Designing a nanobody against a YraN family protein

The starting design is a 119-residue nanobody that sits against a helical face of a YraN family protein from Gulosibacter and reaches across to nearby strands and loops. All structures and binding outcomes here are computational estimates, and none has been measured.

Target sequence: MNQRIALGRRGEDLALAYLEDANYEILDRNWRCRAGEIDIIARDARYLICVEVRTRSGIGFGDPLESLTTEKLARMRDLALAWRGEHPEFSGLLRLDAIGVLLTRGGEPQLRHIVGIGARN

Starting nanobody: QVKLQESGGGLVQPGESLTLSCAVSVRISDMDGVGWYRQAPGKQREMVASIFSGGLILYLDSVKGRFTVSRDNTKNTVKLQMNSLKPEDTAIYYCNAAYWSDTSDPQYWGQGTQVTVSS

A model of the two together, with the target as the first chain:
């Protein structure tokens, strides 16, 4: 398996476990269409949540989440709307979240969960 | 309340064309997504073609190149041009309009219009 693919998959598995431990319900993962992918789709009592997972190994160049651009957030919103349209059985407010995963050599992974990224008020 | 009204469905032969139209009771330029979904008996509802405010236009793989979605913000309509129709395109076609909101109902559906392509 490609090292970058293995790193990303490990980060996604850690994010999934964190969300389950925090009592989110996982609805889908790695949902794909031609235009892109949603890493995790989850919900709580009020929200249907699309989660972007970013993984890095080692500490050096700042936050795993620094690359979330306005264009990426707009794309994530479009994909979330597409997923919701195909699942009319789910209701609730839409939300985007990000989880940054830092894998350290010999240490415990570090996760940072950012709730409600890129709101379009 | 937002209302969506589909028109243009019917019975056609394979290879023929139809144009579906959806009249929306509010400004569609305020919507974050508008488009068309379909549901055949015993199957899940699937997106056919949608336009999103982030710039994304999506088509179901099996209709790409045959169907074209468009919107007219002046007339508040969403259209689906359906060319080279096949029996597997037979379904009820639903108009959908949605927006990203943390305070209100995020999406609306029309009642649907039947498209039947004879086999």
């Amino acid at each position: 398996m490609n090292q970058r693919i293995a790193l990303g998959r490990r980060g996604e598995d850690l994010a999934l476990a964190y969300l389950e431990d925090a009592n989110y319900e996982i609805l889908d993962r790695n949902w794909r269409c031609r235009a892109g992918e949603i890493d995790i789709i989850a919900r709580d009592a009020r929200y249907l949540i699309c989660v972007e997972v970013r993984t890095r190994s080692g500490i050096g160049f700042g936050d795993p989440l620094e690359s979330l651009t306005t264009e990426k957030l707009a794309r994530m919103r479009d994909l979330a709307l597409a997923w919701r349209g195909e699942h009319p059985e789910f209701s609730g407010l839409l939300r985007l979240d990000a989880i940054g995963v830092l894998l350290t050599r010999g240490g415990e992974p570090q996760l940072r969960h950012i709730v409600g990224i890129g709101a379009r008020n | 309340q937002v209302k969506l009204q589909e028109s243009g469905g019917g019975l056609v032969q394979p290879g023929e064309s139809l144009t579906l139209s959806c009249a929306v009771s509010v400004r569609i330029s305020d919507m974050d997504g508008v488009g068309w979904y379909r549901q055949a008996p015993g199957k899940q509802r699937e997106m056919v073609a949608s336009i999103f405010s982030g710039g994304l236009i999506l088509y179901l793989d099996s209709v790409k190149g045959r169907f074209t979605v468009s919107r007219d913000n002046t007339k508040n309509t969403v259209k689906l041009q359906m060319n080279s129709l096949k029996p597997e395109d037979t379904a009820i076609y639903y108009c959908n309009a949605a927006y990203w909101s943390d305070t209100s109902d995020p999406q609306y559906w029309g009642q649907g219009t039947q498209v039947t392509v004879s086999s």

Numbering runs sequentially along each chain, without an antibody numbering scheme. In the nanobody's CDR2, F52 rests on the target's D78, L81 and A82, while G54 and L56 make backbone hydrogen bonds with D78. D32 in CDR1 forms a salt bridge with the target's R120, and W100 in CDR3 lies between helix and strand. The framework meets the target's R34, G85 and E86. Every mutation is in the nanobody, and each candidate is compared with the baseline, the best design so far.

Q: What does W100T do in CDR3?

A: Predicted binding is reduced. Tryptophan spans the target's R77, A80, L81, L94, R95 and L96, whereas threonine keeps only R77, L81 and L94. The smaller side chain probably leaves part of this largely nonpolar patch uncovered. The starting design remains the baseline.

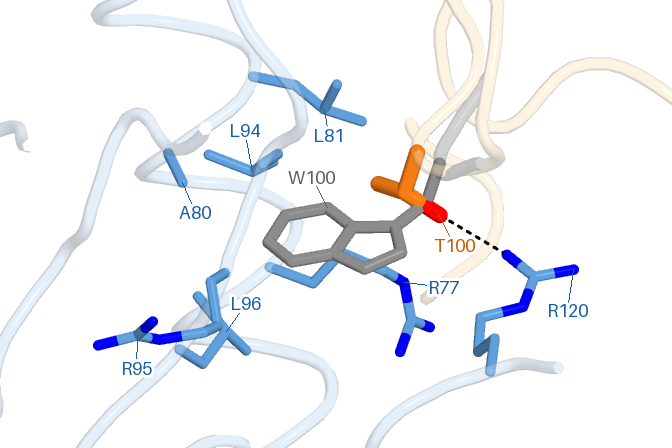
W100T is shown near the target's R77, L81 and L94, with the old side chain gray, the new one orange and target residues blue. These views use one predicted model apiece and draw its polar contacts as dashes; a bond that most other predictions lack is treated as absent in the text.

Q: How do D32S, Y99F and T103I fare together?

A: Predicted binding is essentially unchanged. Serine at 32 gives up the salt bridge with the target's R120 and only grazes L81. The CDR3 positions 99 and 103 have little contact before or after. The salt bridge appears dispensable in this combination, and the baseline stays.

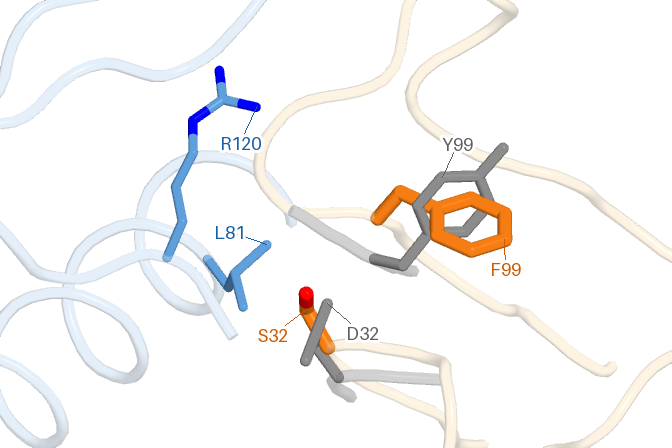
D32S and Y99F are shown with the target's L81 and R120.

Q: What about G54Q and L56P in CDR2, with D102T in CDR3?

A: These leave predicted binding about the same. Both backbone hydrogen bonds to the target's D78 disappear, and P56 makes no lasting contact. T102 only brushes the target's L93 and L94. New packing of the nanobody's R45 on the target's P88, and of its L58 on A35, may offset the losses. The mutations are not kept.

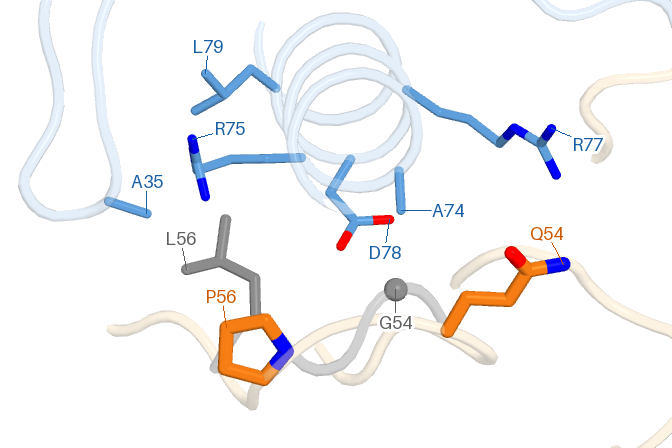
L56P and G54Q are shown near the target's A35, A74 and D78.

Q: What happens when W100T is combined with D102L and D105E?

A: Predicted binding is improved. D102 hardly reached the target's L93, but leucine packs against Y47, R95 and A119 and makes backbone hydrogen bonds with R46 and Y47. An aromatic ring, an alanine and the aliphatic stem of an arginine are natural partners for a nonpolar side chain. T100 again covers less than tryptophan, and E105 has no steady partner. L102 is the likeliest source of the gain, though it is not tested alone. All three mutations enter the baseline.

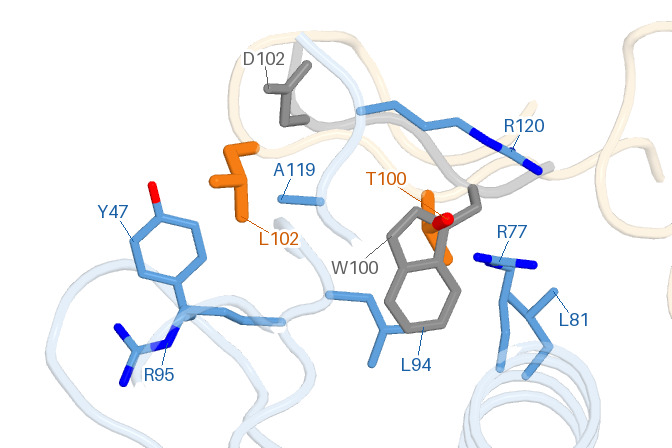
W100T and D102L are shown with the target's Y47, L81, L94, R95 and A119.

Q: What is the effect of G33I in CDR1?

A: Predicted binding is sharply reduced. Glycine only skims the target's L81, and with isoleucine the complex cannot be modelled reliably. A branched side chain may be hard to accommodate in the loop as it stands, but no contacts are available to confirm that. The baseline holds.

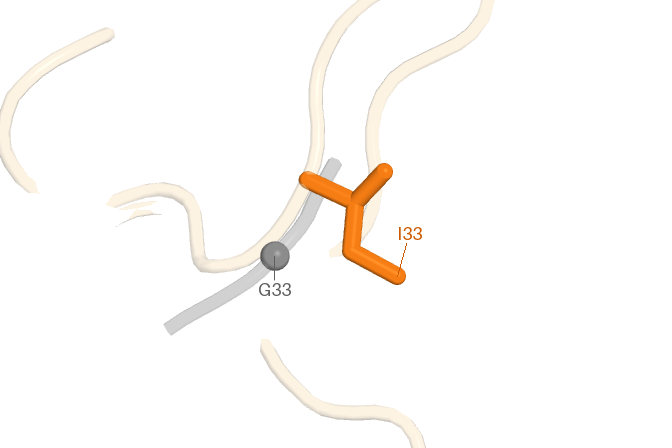
G33I is shown with no target residue close enough to draw.

Q: How does a candidate with D32T, F52Y and L56Y compare?

A: Its predicted binding is greatly reduced, and no dependable binding arrangement emerges. In the baseline, D32 meets the target's R77 and R120, F52 covers D78, L81 and A82, and L56 lies on A35 and D78. The tyrosines might crowd the helix, but their effects cannot be separated from the loss of D32's charge. None is kept.

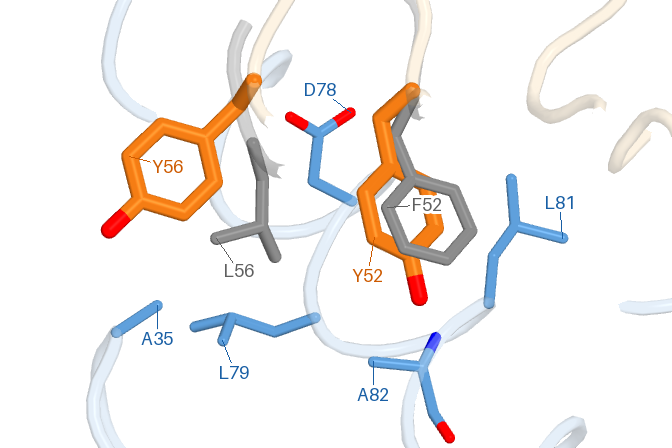
L56Y and F52Y are laid onto the baseline's pose beside the target's A35, D78, L81 and A82.

Q: What does A98P do near the start of CDR3?

A: It brings a large reduction in predicted binding. Alanine lightly touches the target's L81 and R84, while proline has no stable contact. The nanobody's T100 also leaves L81 and its M47 leaves G85, although D32 gains a salt bridge with R77. Proline restricts the backbone and lacks an amide hydrogen, so it may distort the base of the loop. The baseline keeps alanine.

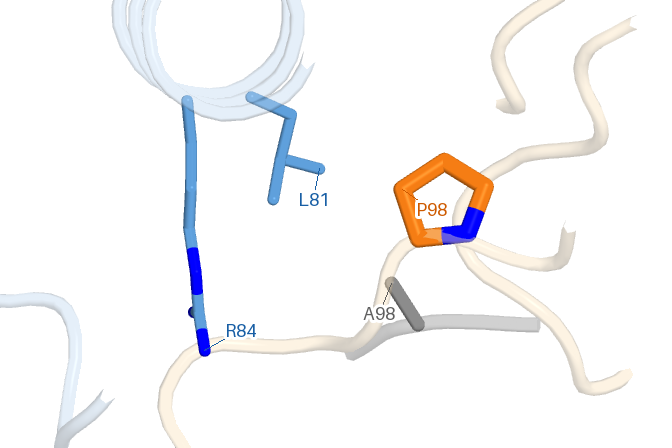
A98P is shown with the target's L81 and R84.

Q: And L58K in CDR2?

A: Predicted binding is little changed. Lysine preserves leucine's packing on the target's A82 and adds a salt bridge with E86. Elsewhere, the nanobody's Y99 gains contact with R120, but T100 loses R77 and L81. The gains and losses may cancel, and the mutation is not adopted.

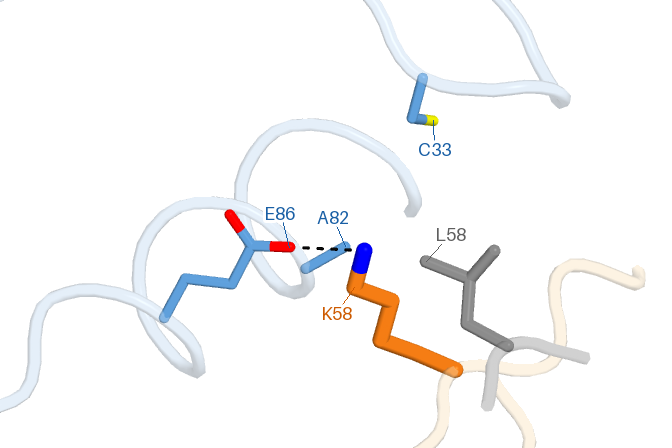
L58K is shown near the target's C33, A82 and E86.

Q: What follows from G54N, L102N and P106V?

A: Predicted binding is strongly reduced, with no convincing placement on the target. Asparagine at 102 puts a polar amide where leucine packed on the target's Y47, R95 and A119, a plausible cause. However, G54N also alters a residue hydrogen-bonded to D78, and P106V could reshape CDR3 even though P106 has no steady contact in the baseline. All three are set aside.

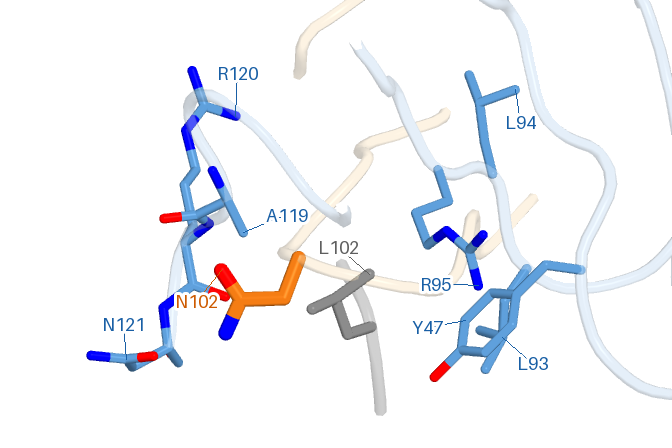
L102N is laid onto the baseline's pose near the target's Y47, R95 and A119.

Q: How does G33I behave alongside M31F and S104E?

A: This time predicted binding is improved. I33 packs on the target's L81, a good nonpolar match that glycine only approached. F31 grazes R120, where methionine had no regular contact, and E104 barely reaches L93, like the serine before it. Some packing is lost, including the nanobody's F52 on A82 and T100 on R77. Since G33I alone was strongly unfavorable, one or both companions seem to make it workable, though the contacts do not show how. This candidate becomes the baseline.

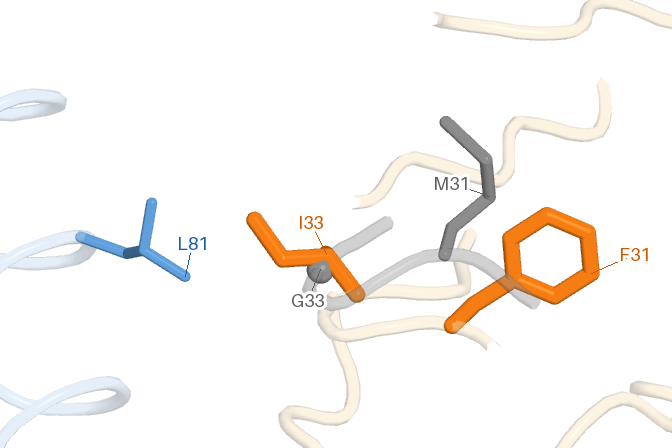
G33I and M31F are shown with the target's L81.

Q: What comes of G55S in CDR2 with Y99V and T103W in CDR3?

A: Predicted binding is much reduced, and the model cannot settle on a pose. In the baseline, G55 makes a backbone hydrogen bond with the target's D78, Y99 lies against R120, and T103 sits at the edge of R46 and L93. Lost glycine flexibility, lost aromatic packing or the bulk of tryptophan could each contribute. The baseline stands.

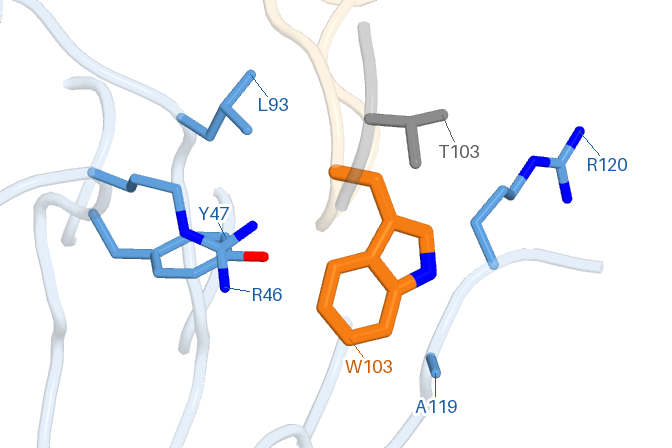
T103W is shown near the target's R46, Y47 and L93.

Q: What does T103M do by itself?

A: The reduction in predicted binding is large, and the complex has no trustworthy structure. Threonine's faint contacts with the target's R46 and L93 do not explain this. Isoleucine was tolerated here in an earlier combination, so a side chain branched near the backbone may help shape the loop, though that baseline also lacked L102. Threonine stays.

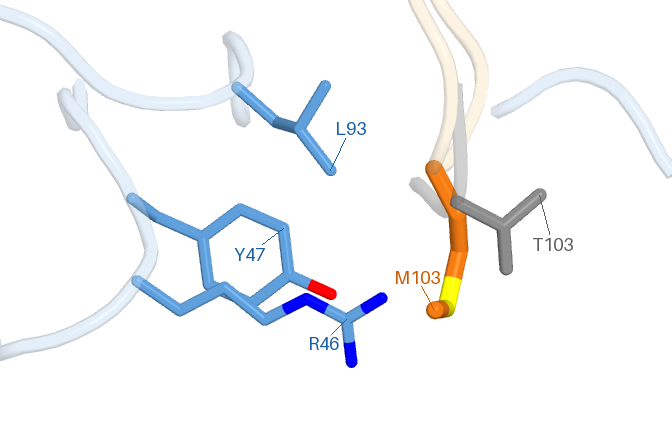
T103M is laid onto the baseline's pose beside the target's R46, Y47 and L93.

Q: How do I33P, F52I and G55A fare?

A: Together they leave predicted binding severely reduced, without a reliable pose. All three positions face the target's helix in the baseline: I33 on L81, F52 on D78 and L81, and G55 hydrogen-bonded to D78. Disturbing this cluster probably undermines the fit, but no single mutation can be blamed. They are not carried forward.

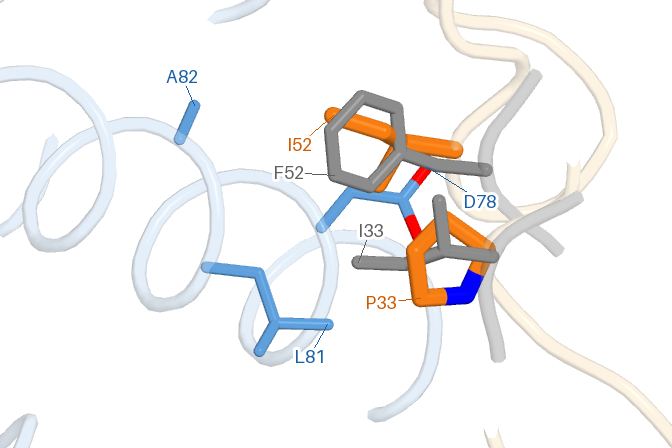
F52I and I33P are laid onto the baseline's pose with the target's D78, L81 and A82.

Q: What is the effect of S53Y in CDR2?

A: Predicted binding is roughly unchanged. Serine just brushes the target's D78, while tyrosine extends to pack on A74. The nanobody's D32 and T100 also gain polar contacts with R77. There is evidently room for a ring here, but the added contacts bring no clear predicted benefit, so the baseline retains serine.

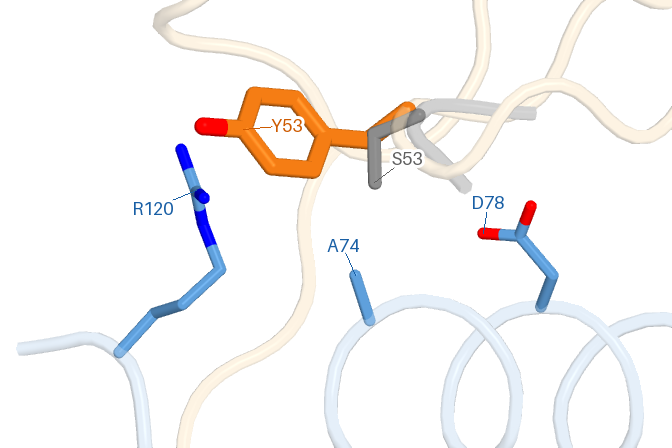
S53Y is shown with the target's A74, D78 and R120.

Q: What happens with A98L in CDR3?

A: Predicted binding is improved. Alanine has no steady contact in this baseline, and leucine only lightly touches the target's R84. The nanobody's D32 and T100 even lose packing on R77 and L94, respectively, so the contacts do not account for the gain. Leucine may support the loop's base while preserving the backbone that proline would constrain. A98L joins the baseline.

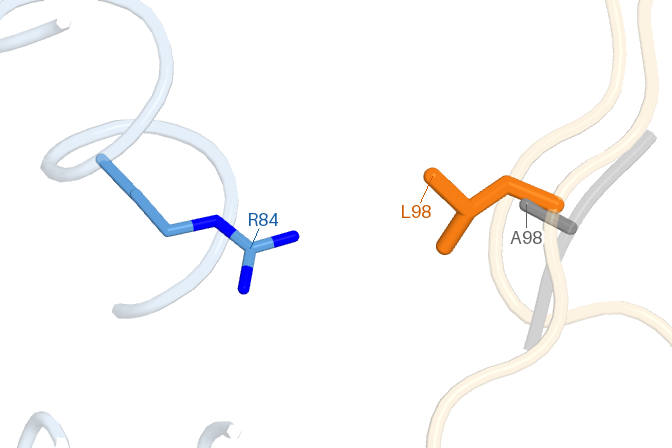
A98L is shown with the target's R84.

Q: What about D32V and I33T in CDR1, with L56F in CDR2?

A: Predicted binding is heavily reduced, and no credible pose is found. Valine cannot form D32's salt bridge with the target's R120, threonine offers L81 less nonpolar surface, and phenylalanine adds bulk beside D78. Any of these might contribute, and the baseline is kept.

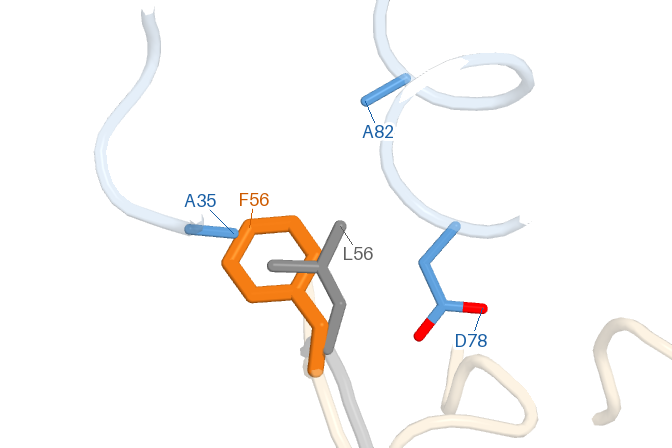
L56F is shown near the target's A35, D78 and A82.

The best design overall carries M31F, G33I, A98L, W100T, D102L, S104E and D105E. Its interface is modelled with confidence, and its predicted binding is greatly improved over the start.

Final nanobody: QVKLQESGGGLVQPGESLTLSCAVSVRISDFDIVGWYRQAPGKQREMVASIFSGGLILYLDSVKGRFTVSRDNTKNTVKLQMNSLKPEDTAIYYCNALYTSLTEEPQYWGQGTQVTVSS

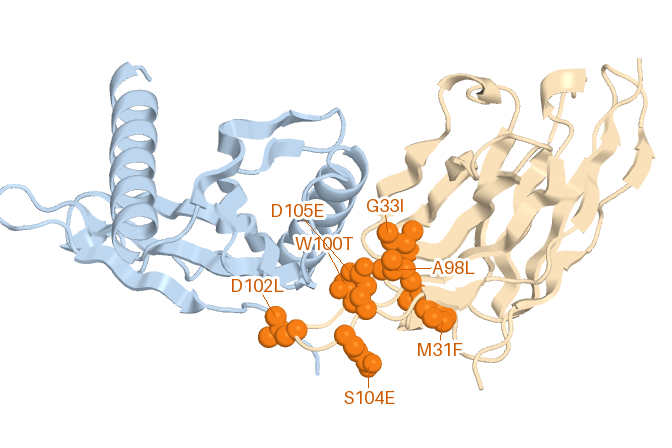
The whole final complex is shown with the target pale blue, the nanobody pale orange and the side chains that differ from the start as orange spheres.

The predictions favor a binder that covers two patches on this target. On the helix, the nanobody's I33 and F52 supply nonpolar packing around L81, while the backbone of G54, G55 and L56 hydrogen-bonds with D78. Toward the strands, leucine at 102 fits against the target's Y47, R95 and A119. Around these patches, the nanobody's D32 and E105 pair with the target's R120 and R84, and Y99 lies against R120. Leucine is favored at 98 despite little direct contact.

The predictions argue against proline at 98, methionine at 103, and making W100T or G33I without their accompanying mutations. Combinations that replace F52, G55 or L102 also fare badly, although individual blame is uncertain. Extra contacts from Y53 or K58 offer no clear predicted advantage, so the preference is for well-fitted nonpolar side chains on loops that can hold them in place.